Designing a minibinder against an Mth938-like domain-containing protein

The site on this Mth938-like domain-containing protein from Gammaproteobacteria posed a problem of mixed chemistry. Proline, methionine and aromatic side chains lay among acidic residues and a lysine, so a binder had to cover nonpolar surface while accommodating charged groups that are costly to take out of water.

The target sequence: MDLTLHKPDDTYFVRSFGPEGITVTNTVYPYSLVLSGEKLVSDWPVRSVDALDESHLEPILALEPEIVVLGTGAEHVFPEPKLLMRFYERGIGLETMTTPAACRTFNVLLSEKRNVVAALIQD

The starting minibinder, 75 residues long: DPLRPLRPKQRLAFLNSLVYRPYGREKYPILKRYVDAVEAGTASMTDDEFVDEVRAVLEAGDPELAAQWDALVAQ

Computed backbone of the complex, before any changes:
């Protein structure tokens, strides 16, 4: 029986990012992710903000975040107002930025012990 | 109400999502001027008359946007 992997060294965080993808802890992911300090969703099928719809929000909302950091890719793209409203109506703080900035912001908020989820779009 | 200070920020974000999406400045030139005024400090998202003025512009362009604005403001 595996007792636990929640030691500080097993916490999900973004180690690096580059042309090969986003390195979460020790694994490179070349595609879009949703993660918290304790959970990683590596099969998030969003490749651009324009393709983001309400069904794609479920993996994010299921983690019950206090704040969400949305990485919109290489460029900052504002999602449609309807999508912003899905977070605001639940009392969730949403910040949008480029994916590299979102990776850095996630690590900072995680280190501050905030209940943060990163949704990181890669193309 | 601990969410009260966040409401003006969310209102501005709603306008940003209209103005700064592709072709948004062409489609919403009046809203761009409102965003600029808020950023310059000459208008405020806590001023009910300004918020009502924004609503009127949204409704004239797209009543669905005005309905979304109302839901946001009611929070």
């Amino acid at each position: 029986m595996d007792l636990t992997l929640h030691k500080p060294d097993d916490t999900y965080f973004v180690r690096s990012f580059g042309p090969e993808g986003i390195t979460v802890t020790n694994t490179v992911y070349p595609y879009s992710l949703v993660l918290s300090g304790e959970k990683l969703v590596s099969d998030w099928p969003v490749r651009s903000v324009d393709a983001l719809d309400e069904s794609h929000l479920e993996p994010i909302l299921a983690l019950e975040p206090e704040i969400v950091v949305l990485g919109t890719g290489a460029e900052h793209v504002f999602p449609e107002p309807k999508l912003l409203m899905r977070f605001y109506e639940r009392g969730i703080g949403l910040e949008t930025m480029t994916t590299p900035a979102a990776c850095r912001t996630f690590n900072v908020l995680l280190s501050e012990k905030r209940n943060v989820v990163a949704a990181l779009i890669q193309d | 109400d601990p969410l009260r200070p966040l409401r003006p920020k969310q209102r501005l974000a709603f306008l940003n999502s209209l103005v700064y999406r592709p072709y948004g400045r062409e489609k919403y030139p009046i809203l761009k001027r409102y965003v600029d005024a808020v950023e310059a400090g000459t208008a405020s998202m806590t001023d009910d008359e300004f918020v009502d003025e924004v609503r009127a512009v949204l409704e004239a362009g797209d009543p669905e946007l005005a309905a979304q604005w109302d839901a946001l403001v009611a929070q």

All structures and binding outcomes here came from computation, and none was measured.

In the starting model, the binder's first helix laid N16 and Y20 against target F78, S17 and L18 against target P81, F14 across target P81 and M85, and Q10 against target Y88, while its K9 paired with target E95. In the following loop, binder R21 reached target D50, F78 and E80. From helix 4, binder L72 met target M85 and Y88. Each mutant was made from, and compared with, the best design so far, called the incumbent.

1. A71E, in the binder's fourth helix, was predicted to disfavor binding. The alanine had only grazed target M85, and with glutamate the binder could not be placed reliably. Repulsion from target E89 was a possible cause, though there was no dependable structure to check it against. The starting design remained the incumbent.

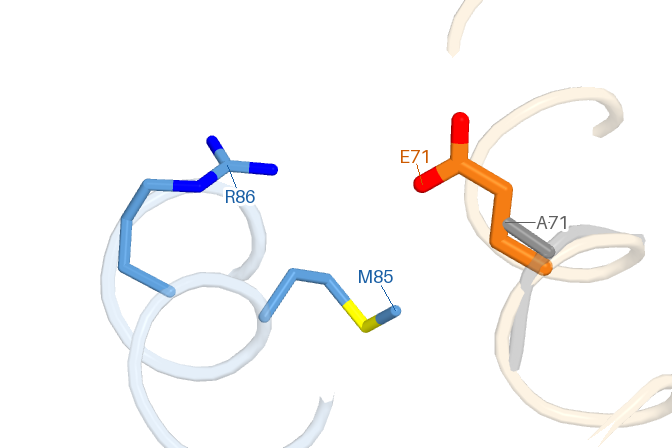
A71E laid onto the earlier design's pose, with the old side chain in gray, the new one in orange, and target M85 and R86 in blue. The close-ups each come from a single predicted structure, whose polar contacts are dashed; a bond that most other predictions lack is treated as absent in the text.

2. After A71R, predicted binding improved. Where alanine had offered only a light touch on target M85, arginine formed a salt bridge with target E89. Together with the glutamate result, this suggested that the position responded to the nearby acid and rewarded a long side chain of opposite charge. A71R was carried forward.

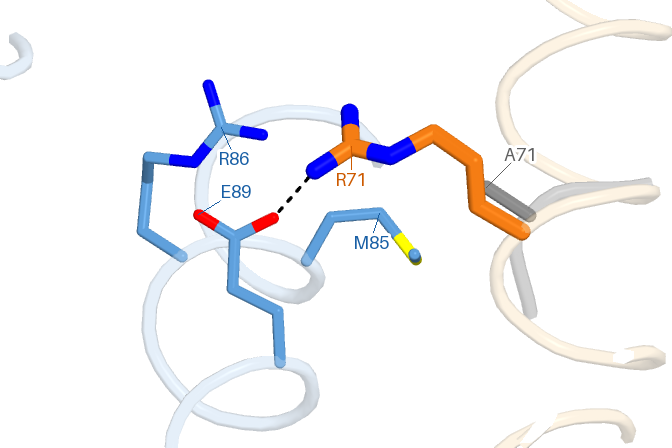
A71R with target M85, R86 and E89.

3. Following Y23G, in the loop after helix 1, the binder was expected to bind more tightly. Neither tyrosine nor glycine made a lasting contact with the target, so the contacts did not explain the gain. Glycine tolerates backbone angles that other residues avoid and may have eased the loop carrying binder R21. Y23G joined A71R in the incumbent.

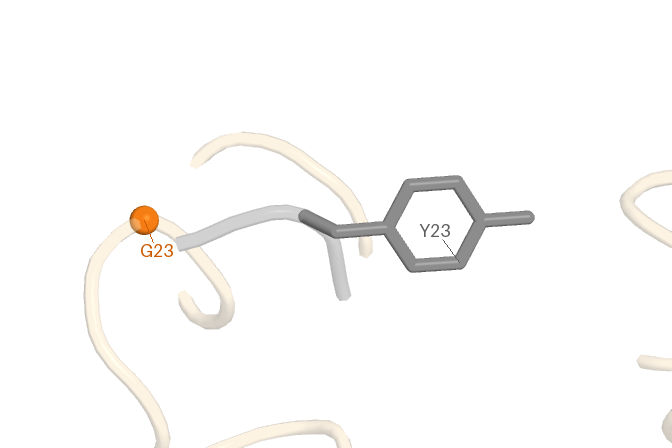
Y23G, with the old binder laid onto the new pose and no target residue near enough to draw.

4. With F14M+Q75N present, the binder's modelled hold loosened, and neither substitution was kept. In helix 1, methionine retained the phenylalanine's contacts with target P81 and M85 and added L84 and Y88. At the binder's C terminus, the shorter asparagine lost the glutamine's hydrogen bond to the backbone of target Y88. Elsewhere, binder S17 gained a hydrogen bond to the backbone of target P79, and binder L65 met target K82 and M85. However, binder R71 lost its salt bridge and binder L3 left target G91. The new contacts apparently did not repay the losses, but neither substitution could be blamed alone.

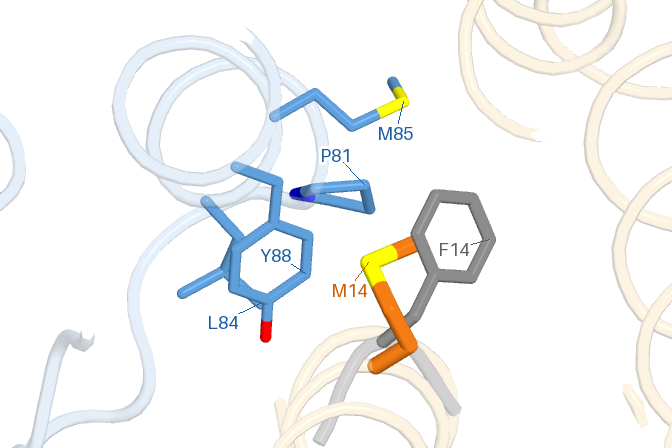
F14M with target P81, L84, M85 and Y88.

5. In the computed complex, the Q10R mutant bound less favorably than the incumbent and was set aside. Both glutamine and arginine rested against target Y88 from helix 1, so the added charge brought no salt bridge. The only contact lost was between binder L3 and target G91, which left the decline largely unexplained.

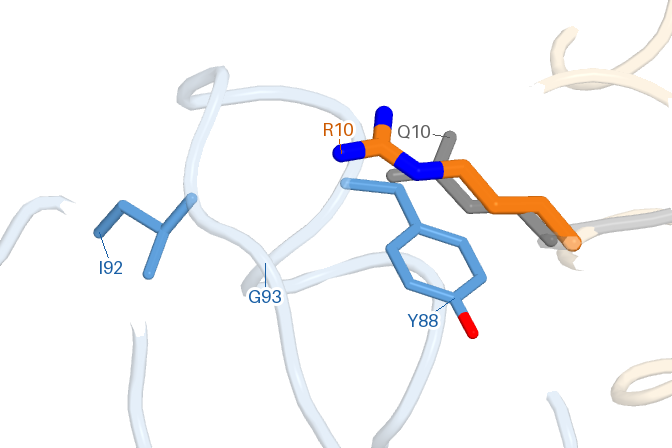
Q10R with target Y88, I92 and G93.

6. Swapping in Q68K, on helix 4, left a far weaker predicted binder. Glutamine had sat at the fringe of target P81, K82 and M85, whereas the lysine mutant yielded no trustworthy complex. A positive charge beside target K82, among otherwise nonpolar neighbors, could have suffered both repulsion and loss of hydration. The incumbent stood.

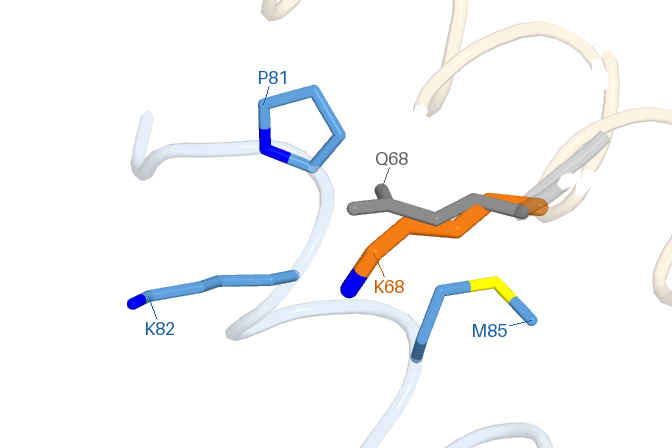
Q68K laid onto the earlier design's pose, with target P81, K82 and M85.

7. R21S, in the loop after helix 1, strongly disfavored binding in the model and was dropped. Arginine had formed salt bridges with target D50 and E80, donated a hydrogen bond to the backbone of target F78, and lain against F78 and E80. Serine merely skimmed the target stretch from F78 to P81, probably lacking both the reach and the charge for this acidic spot. Binder L3 also left target G91, and binder R71 parted from target E89.

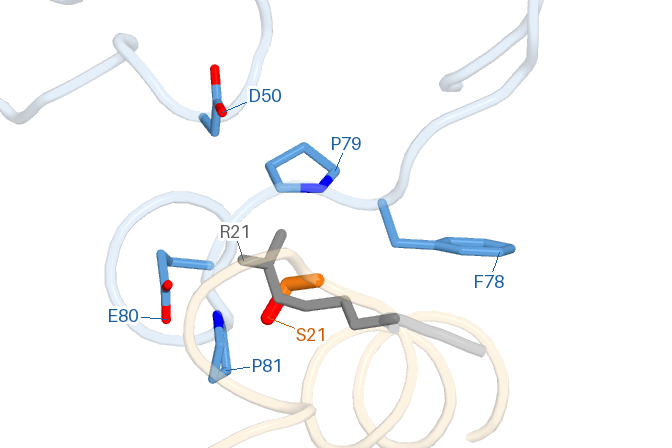
R21S with target D50, F78, P79, E80 and P81.

8. Predicted binding after L72I, in helix 4, was reduced, so leucine stayed. Isoleucine still contacted target M85 and Y88, and binder Q68 and R71 gained packing against M85, while binder L3 lost target G91. The contacts gave no clear cause. Isoleucine branches closer to the backbone than leucine, which may have altered how the helix sat on this patch.

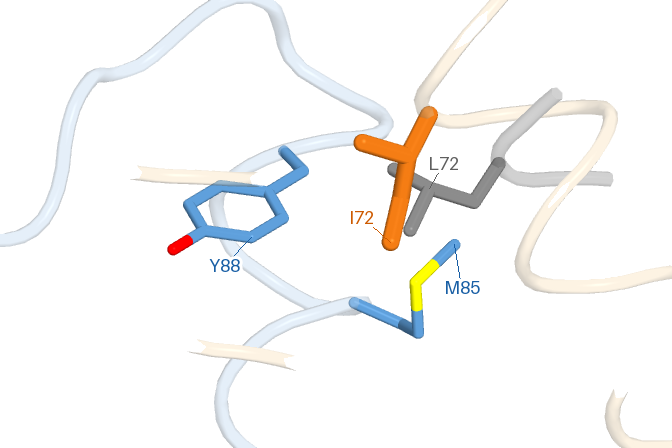
L72I with target M85 and Y88.

9. Following K9M, in helix 1, the binder was predicted to bind less tightly. Lysine had made a salt bridge with target E95, but methionine found no stable partner, and the contact between binder L3 and target G91 disappeared again. Methionine preserves much of lysine's length, so the missing charge was the likeliest reason. K9 was retained.

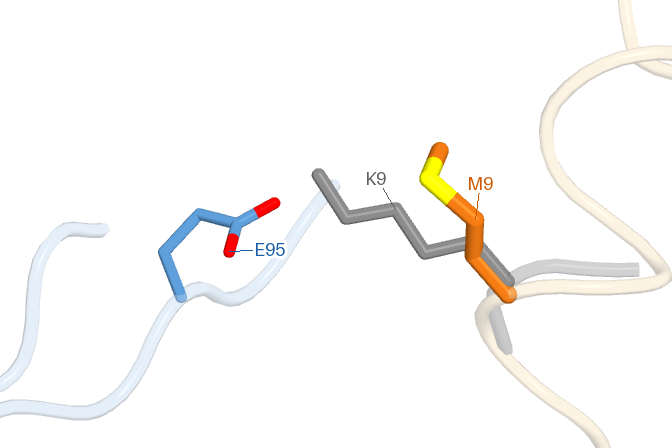
K9M with target E95.

10. With F14L in place, the binder's computed hold loosened greatly. The phenylalanine had spanned target P81 and M85, and the leucine mutant had no reliable binding mode. Aromatic rings pack well against proline and methionine, and the smaller leucine may have been unable to cover both. This also fitted the earlier mutant containing F14M, although that one carried a second substitution. The incumbent kept F14.

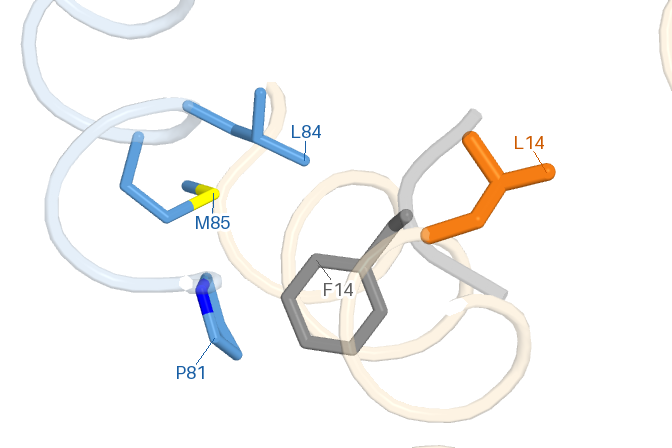
F14L with target P81, L84 and M85.

11. When modelled with the target, the S17R+Y20N mutant bound far less favorably than the incumbent and was discarded. On helix 1, serine had nestled against target P81 and tyrosine against target F78, but no convincing placement emerged for the mutant. Arginine may have crowded a tight spot, asparagine may have forfeited useful aromatic packing, or both.

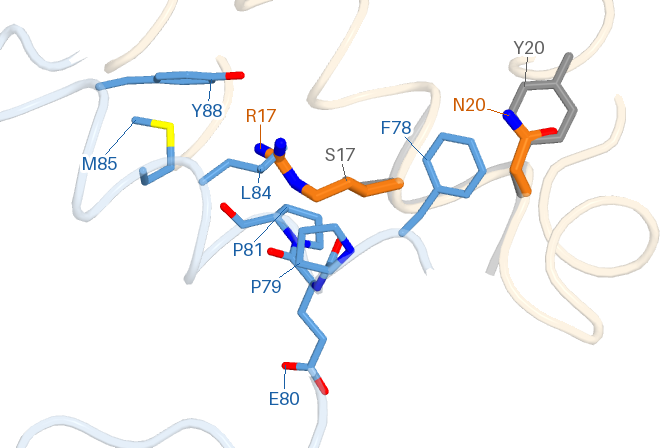
S17R+Y20N laid onto the earlier design's pose, with target F78, P79, E80, P81, L84, M85 and Y88.

12. Swapping in L18V, on helix 1, gave a stronger predicted binder. Leucine had pressed against target P81, which valine only brushed. Around it, binder S17 gained a hydrogen bond to the backbone of target P79, binder R21 settled against P79, and binder L65 reached P81. Trimming one side chain seemed to let its neighbors fit more closely. L18V was carried forward with Y23G and A71R.

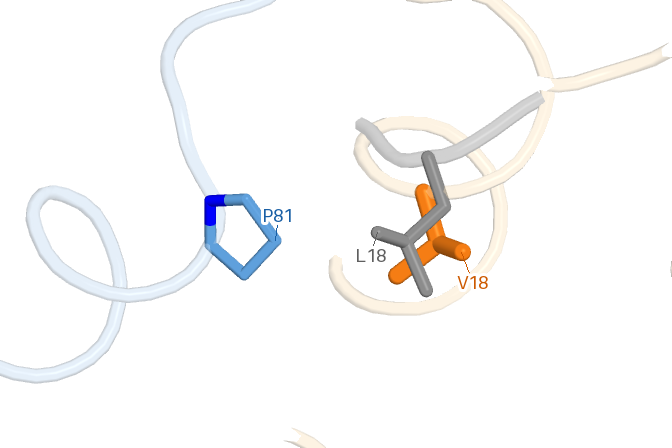
L18V with target P81.

13. Q10R+R21H was computed to disfavor binding, and the incumbent stood. Binder position 10 stayed against target Y88. Histidine at 21 kept the hydrogen bond to the backbone of target F78 and the packing on target P79 and E80, but lost the packing on F78 and the salt bridges to target D50 and E80. Binder V18 gained firmer contact with target P81. A mostly neutral histidine would plausibly suit those acids less well, but Q10R had already been unfavorable alone, so the cost could not be divided between them.

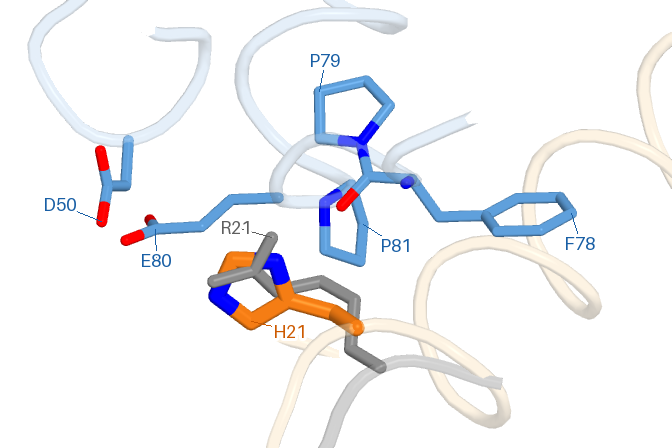
R21H with target D50, F78, P79, E80 and P81.

14. After L72A, predicted binding fell sharply, and the substitution was not kept. Leucine had covered target M85 and Y88, whereas alanine left the binder without a dependable position on the target. Since isoleucine had cost less, this spot on helix 4 appeared to need nonpolar bulk first and leucine's particular shape second.

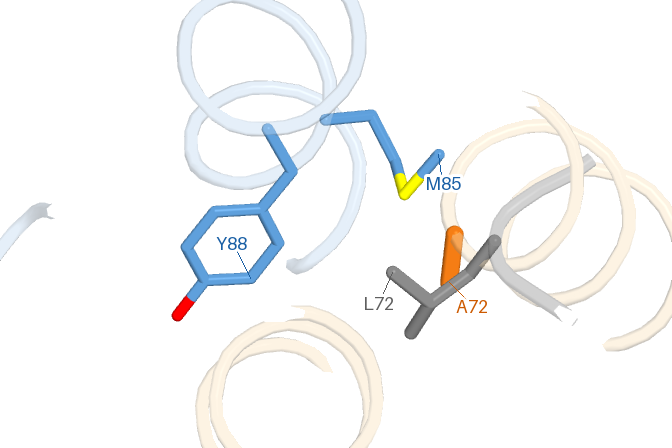
L72A laid onto the earlier design's pose, with target M85 and Y88.

15. Following N16K, in helix 1, the binder was expected to bind about as tightly as the incumbent. Asparagine and lysine both lay against target F78. The lysine's methylene groups may have supplied equivalent contact while its charge stayed in water. With nothing gained, N16 remained.

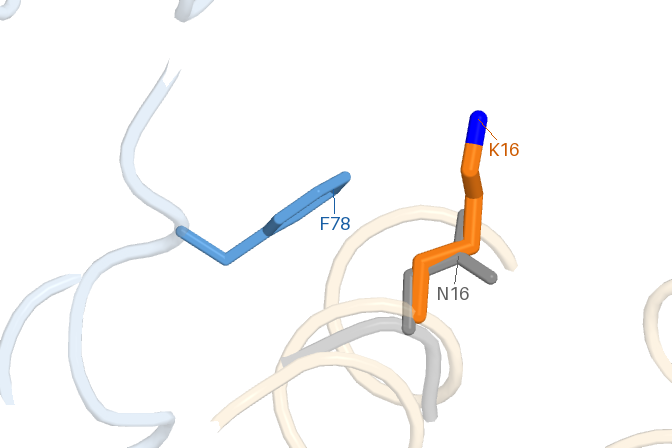
N16K with target F78.

16. With Q68R present, the binder's predicted hold loosened severely. In this incumbent, the glutamine packed directly against target K82, and the arginine mutant produced no credible complex. Lysine and arginine had now behaved alike here, strengthening the inference that positive charge was unwelcome beside K82. The incumbent was unchanged.

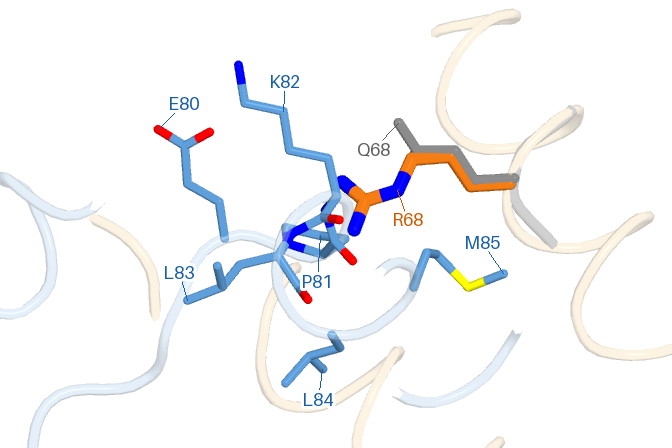
Q68R laid onto the earlier design's pose, with target residues E80 through M85.

17. In the calculations, the N16V+S17K mutant bound far less favorably than the incumbent and was dropped. Binder N16 had contacted target F78, while binder S17 had rested on target P81 and hydrogen-bonded to the backbone of target P79. The mutant's placement was too uncertain to assign contacts. Both mutants with a long, positive residue at 17 had fared very poorly, hinting at limited room, but neither isolated that position. Valine's low helix propensity could also have mattered.

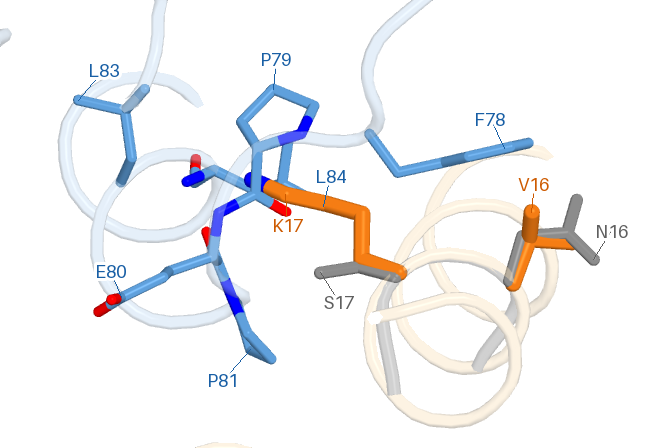
N16V+S17K laid onto the earlier design's pose, with target F78, P79, E80, P81, L83 and L84.

18. Swapping in Q10R+Q68L left a stronger binder in the model, and both substitutions were kept. Arginine at 10 lay against target Y88 as glutamine had. Leucine at 68 preserved the contact with target K82 and added target M85, plausibly because it could pack against the lysine's hydrocarbon stem and the methionine without bringing a charge. That made Q68L the likelier contributor, particularly as Q10R alone had hurt an earlier incumbent, but Q68L was never tested by itself.

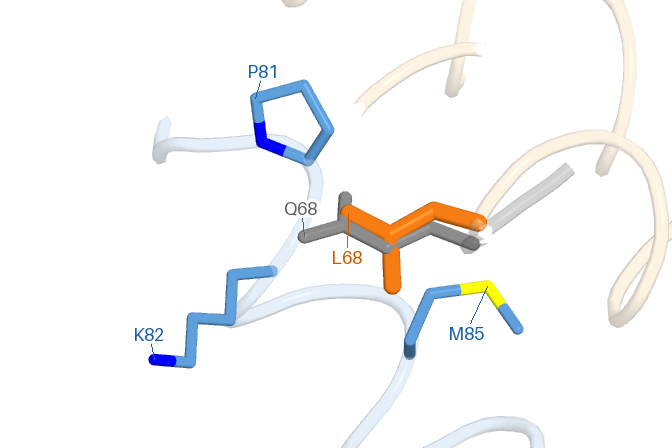
Q68L with target P81, K82 and M85.

The best design overall carried Q10R+L18V+Y23G+Q68L+A71R. It was predicted to bind far better than the starting design, and its interface was modelled with confidence.

Its sequence: DPLRPLRPKRRLAFLNSVVYRPGGREKYPILKRYVDAVEAGTASMTDDEFVDEVRAVLEAGDPELAALWDRLVAQ

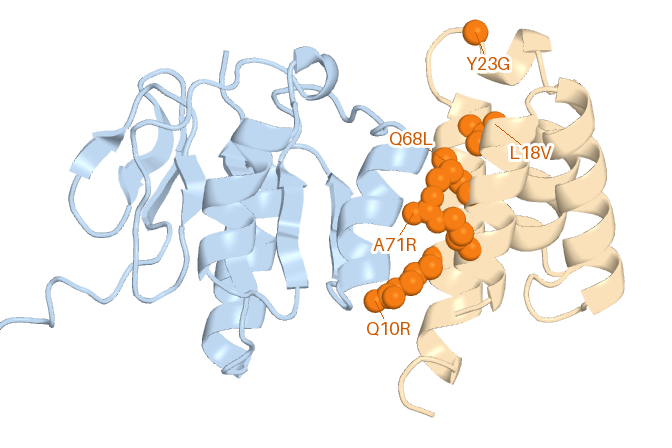
The whole final complex, with the target in pale blue, the binder in pale orange, and side chains that differ from the start as orange spheres.

For this target, the predictions favored a nonpolar center with positive residues at its acidic edges. In the center, they preferred an aromatic ring at binder position 14 over target P81 and M85, and leucine at 72 over target M85 and Y88. The best design also set an uncharged leucine at 68 against target K82 and M85. At the edges, they favored arginine at 21 for target D50 and E80, and arginine at 71 for target E89. Lysine at 9 outperformed methionine, although its salt bridge was not among the final contacts.

Smaller residues were favored at binder positions 18 (valine) and 23 (glycine), while position 16 accepted asparagine or lysine. The case for keeping binder S17, Y20 and Q75 rested only on double mutants, and the evidence on arginine at 10 was mixed. The predictions argued against an acid at 71, a positive charge at 68, smaller side chains at 14 or 72, and giving up the arginine at 21.